# Side-chain substitutions in a minibinder against Globin-3

The target was Globin-3, a haem-containing, oxygen-binding protein of the fluke Paramphistomum epiclitum. The site considered here was a largely helical surface, with adjoining loops, that mixed aromatic, aliphatic and charged side chains.

Target sequence: TLTKHEQDILLKELGPHVDTPAHIVETGLGAYHALFTAHPQYIIHFSRLEGHTIENVMQSEGIKHYARTLTEAIVHMLKEISNDAEVKKIAAQYGKDHTSRKVTKDEFMSGEPIFTKYFQNLVKDAEGKAAVEKFLKHVFPMMAAEI

Starting minibinder, 82 residues: PSLRERIRSSRLSPEDRRLLRSSLSFAESYPGFSRAGIDRSLAARTARLIEALLREGGAASEEQIAKLRRYRARFLAAAARQ

Here is the predicted structure of the unmutated complex.
């Protein structure tokens, strides 16, 4: 898991991107933009996006919901990263929500490198960029275990 | 003709058209998208696709050309962000 130093770097550098409800949504929209650009076929796994395609999904009300919940889960897990039991609980709930979306474990895990690259671009410190990857590689399997 | 229609009739590949439409839709929805940390490699690629669309010309209004140039500048700025 992350050291306290790694956690502190990430909270500091990600803070401006998650410090308001609007920023939380915008940050998640960027993550999903990257995901759907790489895997436009994954849009079908999101019931709130029914009827949308890559051309219009980013303007939907449904994507705002998923963007918010993704970012909130990531921030919550990051804040609790020193408490592995609590992180596992948060991760399990988020993964359980994906079970109802009919996504496979492999499909879910394919998002990890895309989100890692996206969140690394929000962080300037090289040590912070390494911490993003370490964090997401730690929590993604916990989320996927419930799928 | 709308900007979306211009992209559909362009000489860009189907994949490049999809990327361009997706990125412009994202930018249209969120004026602060460069602050939100759009993927820098996608931003750079989008800027190049906008440039390619501008070079094609066609029946584009001066308003569409100006809009495309503004977006290209914003995507370039996002791609250059450290």
């Amino acid at each position: 898991t992350l050291t306290k130093h790694e956690q502190d770097i990430l909270l500091k550098e990600l803070g401006p991107h998650v410090d308001t409800p609007a920023h939380i949504v915008e940050t998640g929209l960027g993550a999903y933009h990257a995901l759907f650009t790489a895997h436009p076929q994954y849009i079908i796994h999101f019931s709130r996006l029914e009827g949308h395609t890559i051309e219009n999904v980013m303007q939907s009300e449904g994507i705002k919901h998923y963007a918010r919940t993704l970012t909130e889960a990531i921030v919550h897990m990051l804040k609790e990263i020193s408490n592995d039991a609590e992180v596992k609980k948060i991760a399990a709930q988020y993964g359980k929500d994906h079970t109802s979306r009919k996504v496979t474990k492999d499909e879910f895990m394919s998002g990890e490198p895309i989100f890692t690259k996206y969140f690394q671009n929000l962080v300037k410190d090289a040590e912070g960029k390494a911490a993003v990857e370490k964090f997401l590689k730690h929590v993604f399997p916990m989320m996927a275990a419930e799928i | 003709p709308s900007l979306r229609e211009r992209i559909r009739s362009s000489r860009l590949s189907p994949e490049d058209r999809r990327l361009l439409r997706s990125s412009l839709s994202f930018a249209e929805s969120y004026p602060g998208f460069s602050r939100a940390g759009i993927d820098r490699s996608l931003a750079a690629r989008t800027a190049r696709l906008i440039e390619a669309l501008l070079r094609e010309g066609g029946a584009a209004s001066e308003e569409q050309i100006a809009k495309l140039r503004r977006y290209r500048a914003r995507f370039l700025a996002a791609a250059a962000r450290q």

None of the binders was made or assayed, so all structures and effects on binding are predictions. Each mutant was compared with its parent, the best design up to that point.

## 1. S25R and Y30F

With S25R in the binder's second helix and Y30F in the following loop, computed binding went down. The pair added a positive charge and removed an aromatic hydroxyl. Neither the starting design nor the mutant could be placed reliably on the target, so no contact explained the decline.

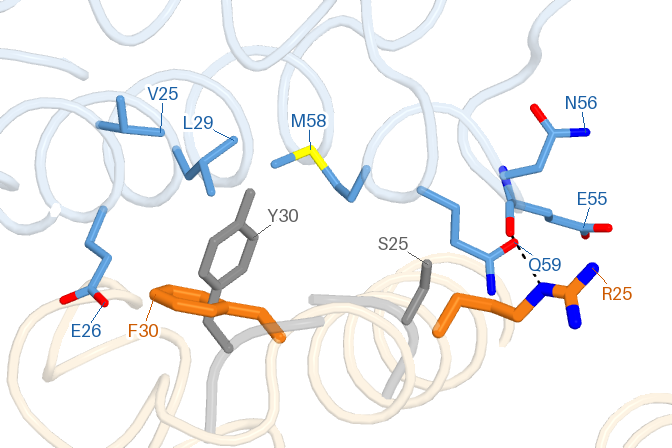
Binder substitutions S25R and Y30F, with old side chains in gray, new ones in orange and target residues, including L29, E55 and Q59, in blue. Only one of the repeated predictions is pictured each time, with dashes for its possible hydrogen bonds; only those that persist from model to model count as bonds in the text.

## 2. S25M and L42S

Combining S25M in helix 2 with L42S in helix 3 weakened the modelled interaction. One position gained a hydrophobic side chain and the other lost one, but the binder's placement remained too uncertain to suggest a cause.

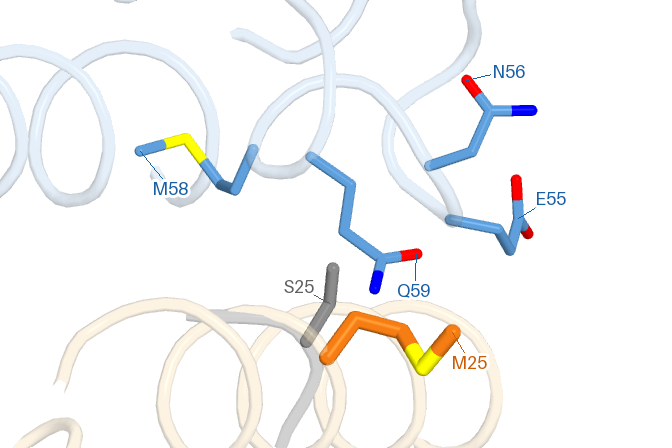
Binder substitution S25M with target residues E55, N56, M58 and Q59.

## 3. A36L and A52E

The loop substitution A36L, paired with A52E in helix 3, left predicted binding about the same. Exchanging two methyl side chains for a branched hydrocarbon and an acid did not produce a well-defined complex.

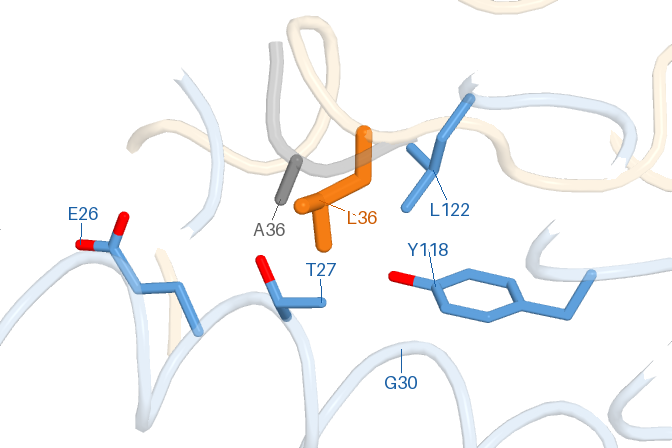
Binder substitution A36L near target residues E26, T27 and Y118.

## 4. F26W and I38Q

Predicted binding was weaker with F26W in helix 2 and I38Q in the loop. The first enlarged an aromatic side chain and the second made a hydrophobic position polar. No dependable structure showed which mattered.

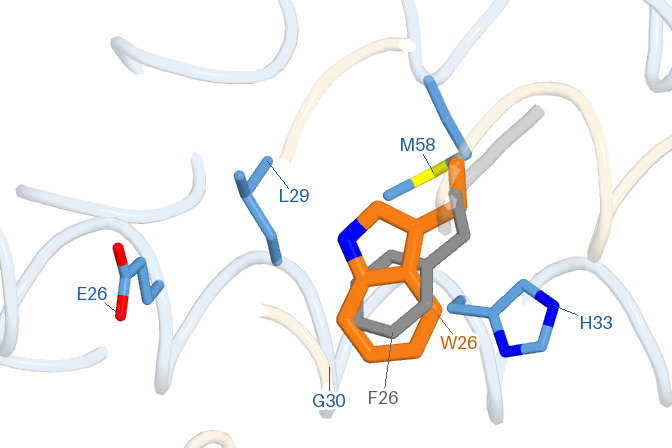
Binder substitution F26W near target residues L29, H33 and M58.

## 5. S23Q and Y30F

When S23Q in helix 2 accompanied Y30F in the loop, computed binding was essentially unchanged. The longer polar side chain and the missing hydroxyl left the binder's orientation unresolved.

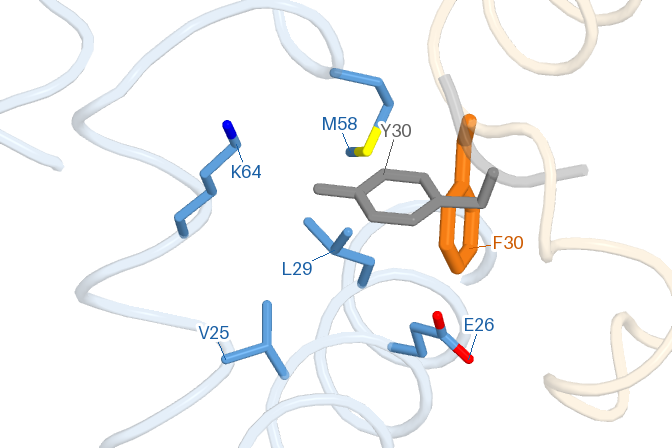
Binder substitution Y30F near target residues L29, M58 and K64.

## 6. S25P and I38F

Introducing S25P in helix 2 and I38F in the loop made little difference to the modelled interaction. Proline tends to disrupt helices, whereas phenylalanine offers a broad packing surface, but the complex was too uncertain to reveal either effect.

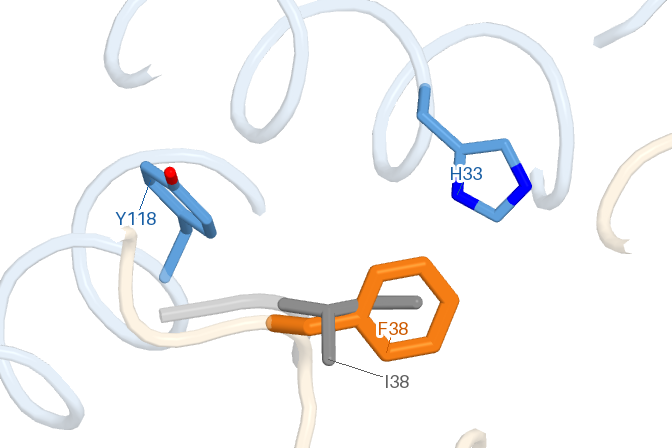
Binder substitution I38F with target residues H33 and Y118.

## 7. F26T and S41W

F26T in helix 2 and S41W in helix 3 together lowered computed binding. Both mutants that replaced binder F26 had thus fared worse, hinting that its phenyl ring was useful, although each carried a second substitution and neither yielded trustworthy contacts.

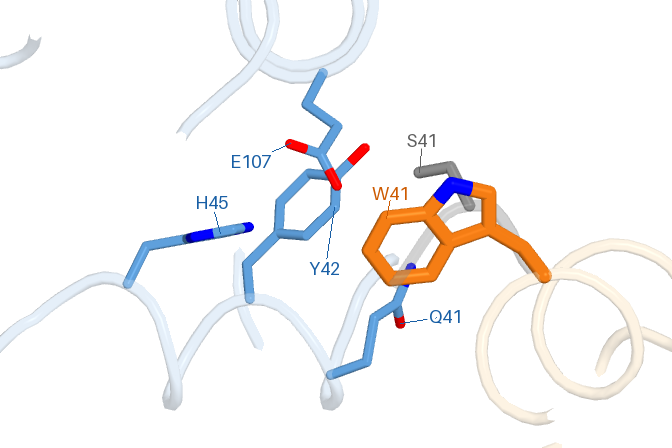
Binder substitution S41W, with the old binder laid onto the new pose, near target residues Q41, Y42, H45 and E107.

## 8. L19E and I38L

Predicted binding held roughly steady with L19E in helix 2 and I38L in the loop. An added negative charge and a shift in aliphatic branching still gave the binder no settled position.

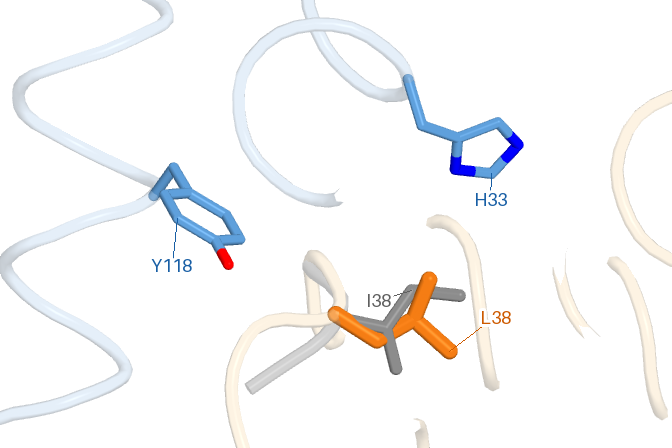
Binder substitution I38L with target residues H33 and Y118.

## 9. D39L and A59D

Two loop substitutions, D39L and A59D, made the modelled interaction weaker. They removed one carboxylate and added another, preserving net charge, and no reliable contacts accounted for the result. The starting design remained the parent.

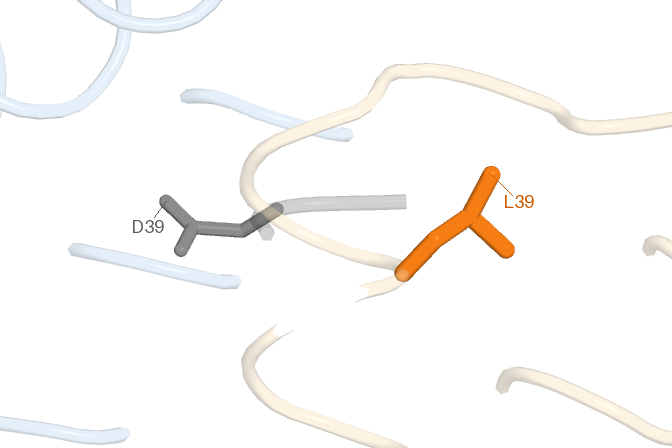
Binder substitution D39L, with the old binder laid onto the new pose and no target residue close enough to draw.

## 10. S25R and I38F

With S25R in helix 2 and I38F in the loop, computed binding went up, and this mutant became the parent. The binder now had a credible position on the target. Its R25 hydrogen-bonded to the backbone of target E55 and lay against E55 and Q59, while its F38 rested on target H33.

Arginine's long, hydrogen-bond-donating side chain plausibly suited that polar patch, as a phenyl ring suited histidine. Neither substitution had helped with a different partner in mutants 1 and 6, however, so neither could be credited alone.

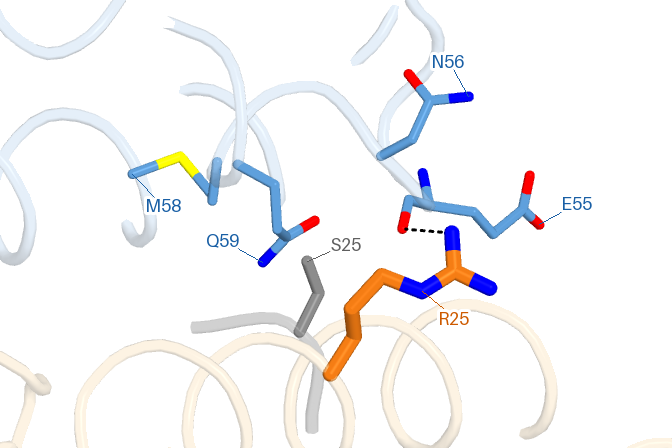
Binder substitution S25R with target residues E55, N56, M58 and Q59.

## 11. R21H and S22Y

The adjacent helix 2 substitutions R21H and S22Y probably weakened predicted binding, and the parent was kept. Binder H21 still touched target E55 but lacked the arginine's salt bridge. Binder S22 had hydrogen-bonded to target H33 and the I54 backbone, whereas Y22 bonded to the H33 backbone and packed against H33, T37, I54 and M58.

Elsewhere, the gains included a salt bridge from binder R4 to target E55, while binder S29, Y30 and A36 lost their packing against target Q59, K64 and H17, respectively. The losses may have outweighed the tyrosine's added surface.

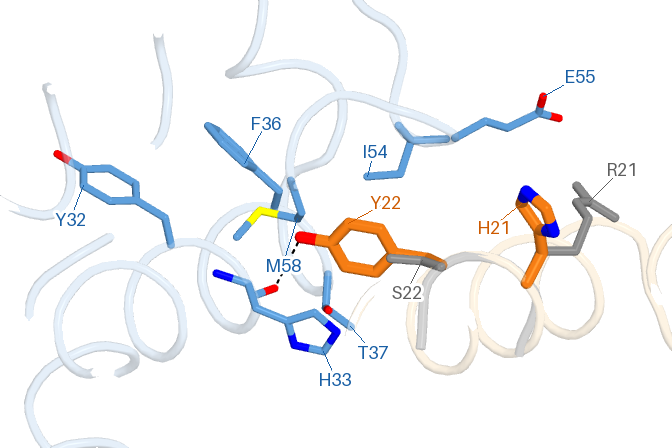
Binder substitutions R21H and S22Y near target residues H33, T37, I54, E55 and M58.

## 12. S22Y and A36L

Pairing S22Y in helix 2 with A36L in the loop made the modelled interaction far stronger, and both were carried forward. In place of serine's polar contacts, binder Y22 again hydrogen-bonded to the target H33 backbone, this time nestling against F36 as well as H33, T37, I54 and M58. A large ring tipped with a hydroxyl appeared well suited to this largely nonpolar patch.

Binder A36 had touched target H17 and made a backbone hydrogen bond to Y118, whereas L36 lay against target E26. The loop's other contacts shifted too: binder R35 met target H17, and binder D39 left Y118 and N121 for K117. Given mutants 3 and 11, the benefit seemed to depend on the combination and its background.

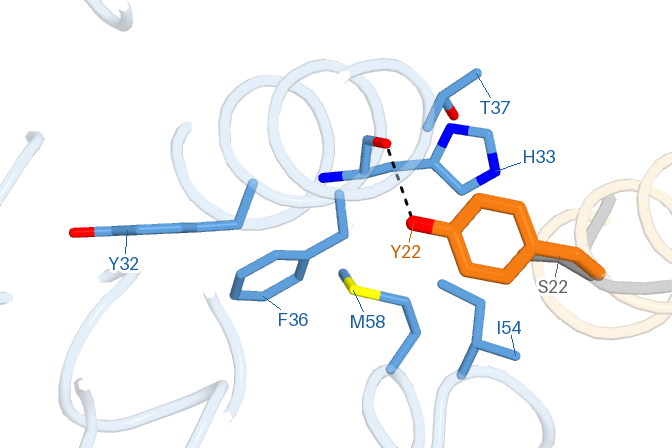
Binder substitution S22Y near target residues H33, F36, T37, I54 and M58.

## 13. R25S and Q82E

Computed binding fell with the helix 2 reversion R25S and the C-terminal substitution Q82E, and neither was retained. Binder S25 kept the hydrogen bond to the target E55 backbone but lost arginine's packing against N56 and Q59 and its hydrogen bond to Q59. Binder residue 82 only grazed the target in either form, so the shorter reach at position 25 was the likelier cause.

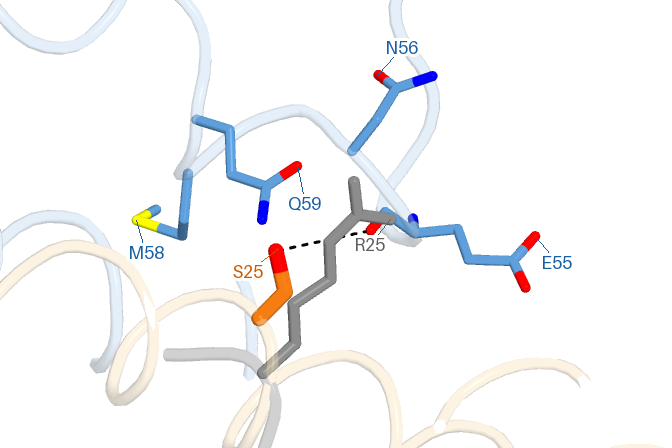
Binder substitution R25S with target residues E55, N56, M58 and Q59.

## 14. R21H and F38I

R21H in helix 2 and the loop reversion F38I gave stronger predicted binding, making this mutant the parent. Binder H21 merely brushed target E55, where arginine had formed a salt bridge. Binder I38 gave up phenylalanine's packing against target H33 and a backbone hydrogen bond to N121, making only glancing contact with Y118 and N121.

Binder Y30 regained contact with target K64, while binder R25 lost its packing against N56. These changes, mostly losses, did not readily explain the improvement.

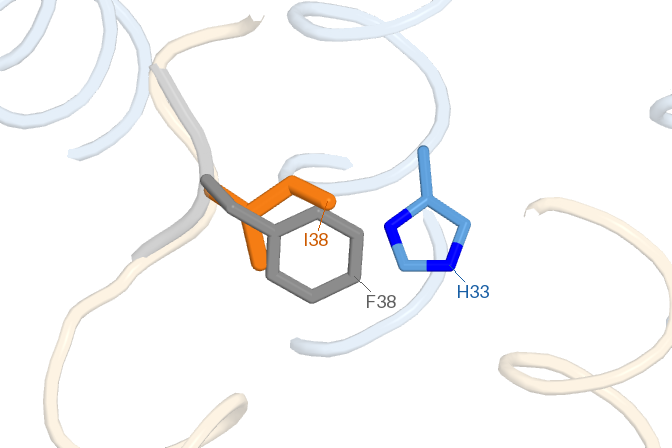
Binder substitution F38I with target residue H33.

## 15. Y30V and D39E

The modelled interaction became weaker with the loop substitutions Y30V and D39E, so the parent stood. Binder Y30 had packed against target L29 and K64 and hydrogen-bonded to the M58 backbone, whereas the smaller, hydroxyl-free valine touched only E26 and L29. Binder E39 preserved aspartate's salt bridge to target K117, pointing to the missing tyrosine as the likelier cause. Hydrogen bonds from binder R25 to target Q59 and binder R35 to target T27 also disappeared.

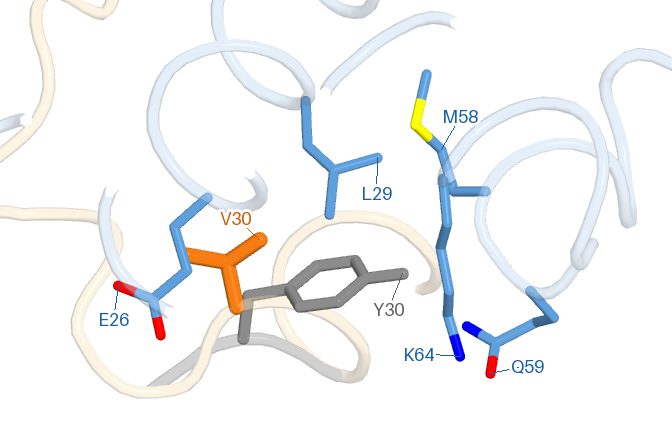
Binder substitution Y30V near target residues E26, L29, M58 and K64.

## The resulting design and the target's preferences

Mutant 14 was the best overall, differing from the start by R21H, S22Y, S25R and A36L. Its predicted binding was far stronger than the starting design's, and its interface was modelled with moderate confidence.

Final sequence: PSLRERIRSSRLSPEDRRLLHYSLRFAESYPGFSRLGIDRSLAARTARLIEALLREGGAASEEQIAKLRRYRARFLAAAARQ

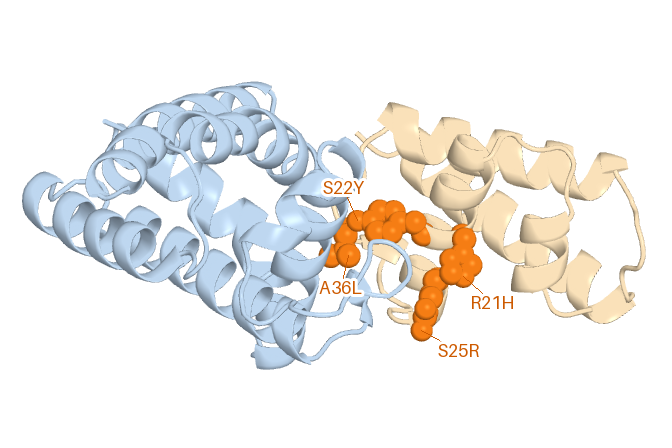
The final complex, with the target in pale blue, the binder in pale orange and side chains that differ from the start as orange spheres.

The predictions favored an interface built on the binder's second helix and the following loop. Aromatic side chains covered the less polar surface: Y22 against target H33, F36, T37, I54 and M58, F26 against L29, H33 and M58, and Y30 against L29 and K64. Both tyrosines also hydrogen-bonded to the target backbone. Position 25 suited a long hydrogen-bond donor able to reach target E55 and Q59.

Around this core, the favored design matched charges, pairing binder R4 with target E55, R35 with E26, and D39 with K117. Binder leucines 36 and 42 added packing against target E26 and T37, while neither a salt bridge at position 21 nor a ring at 38 appeared necessary. Although substitutions were only tried in pairs, the predictions argued against shortening R25 or Y30 and, more tentatively, against replacing F26 or removing the acid at position 39.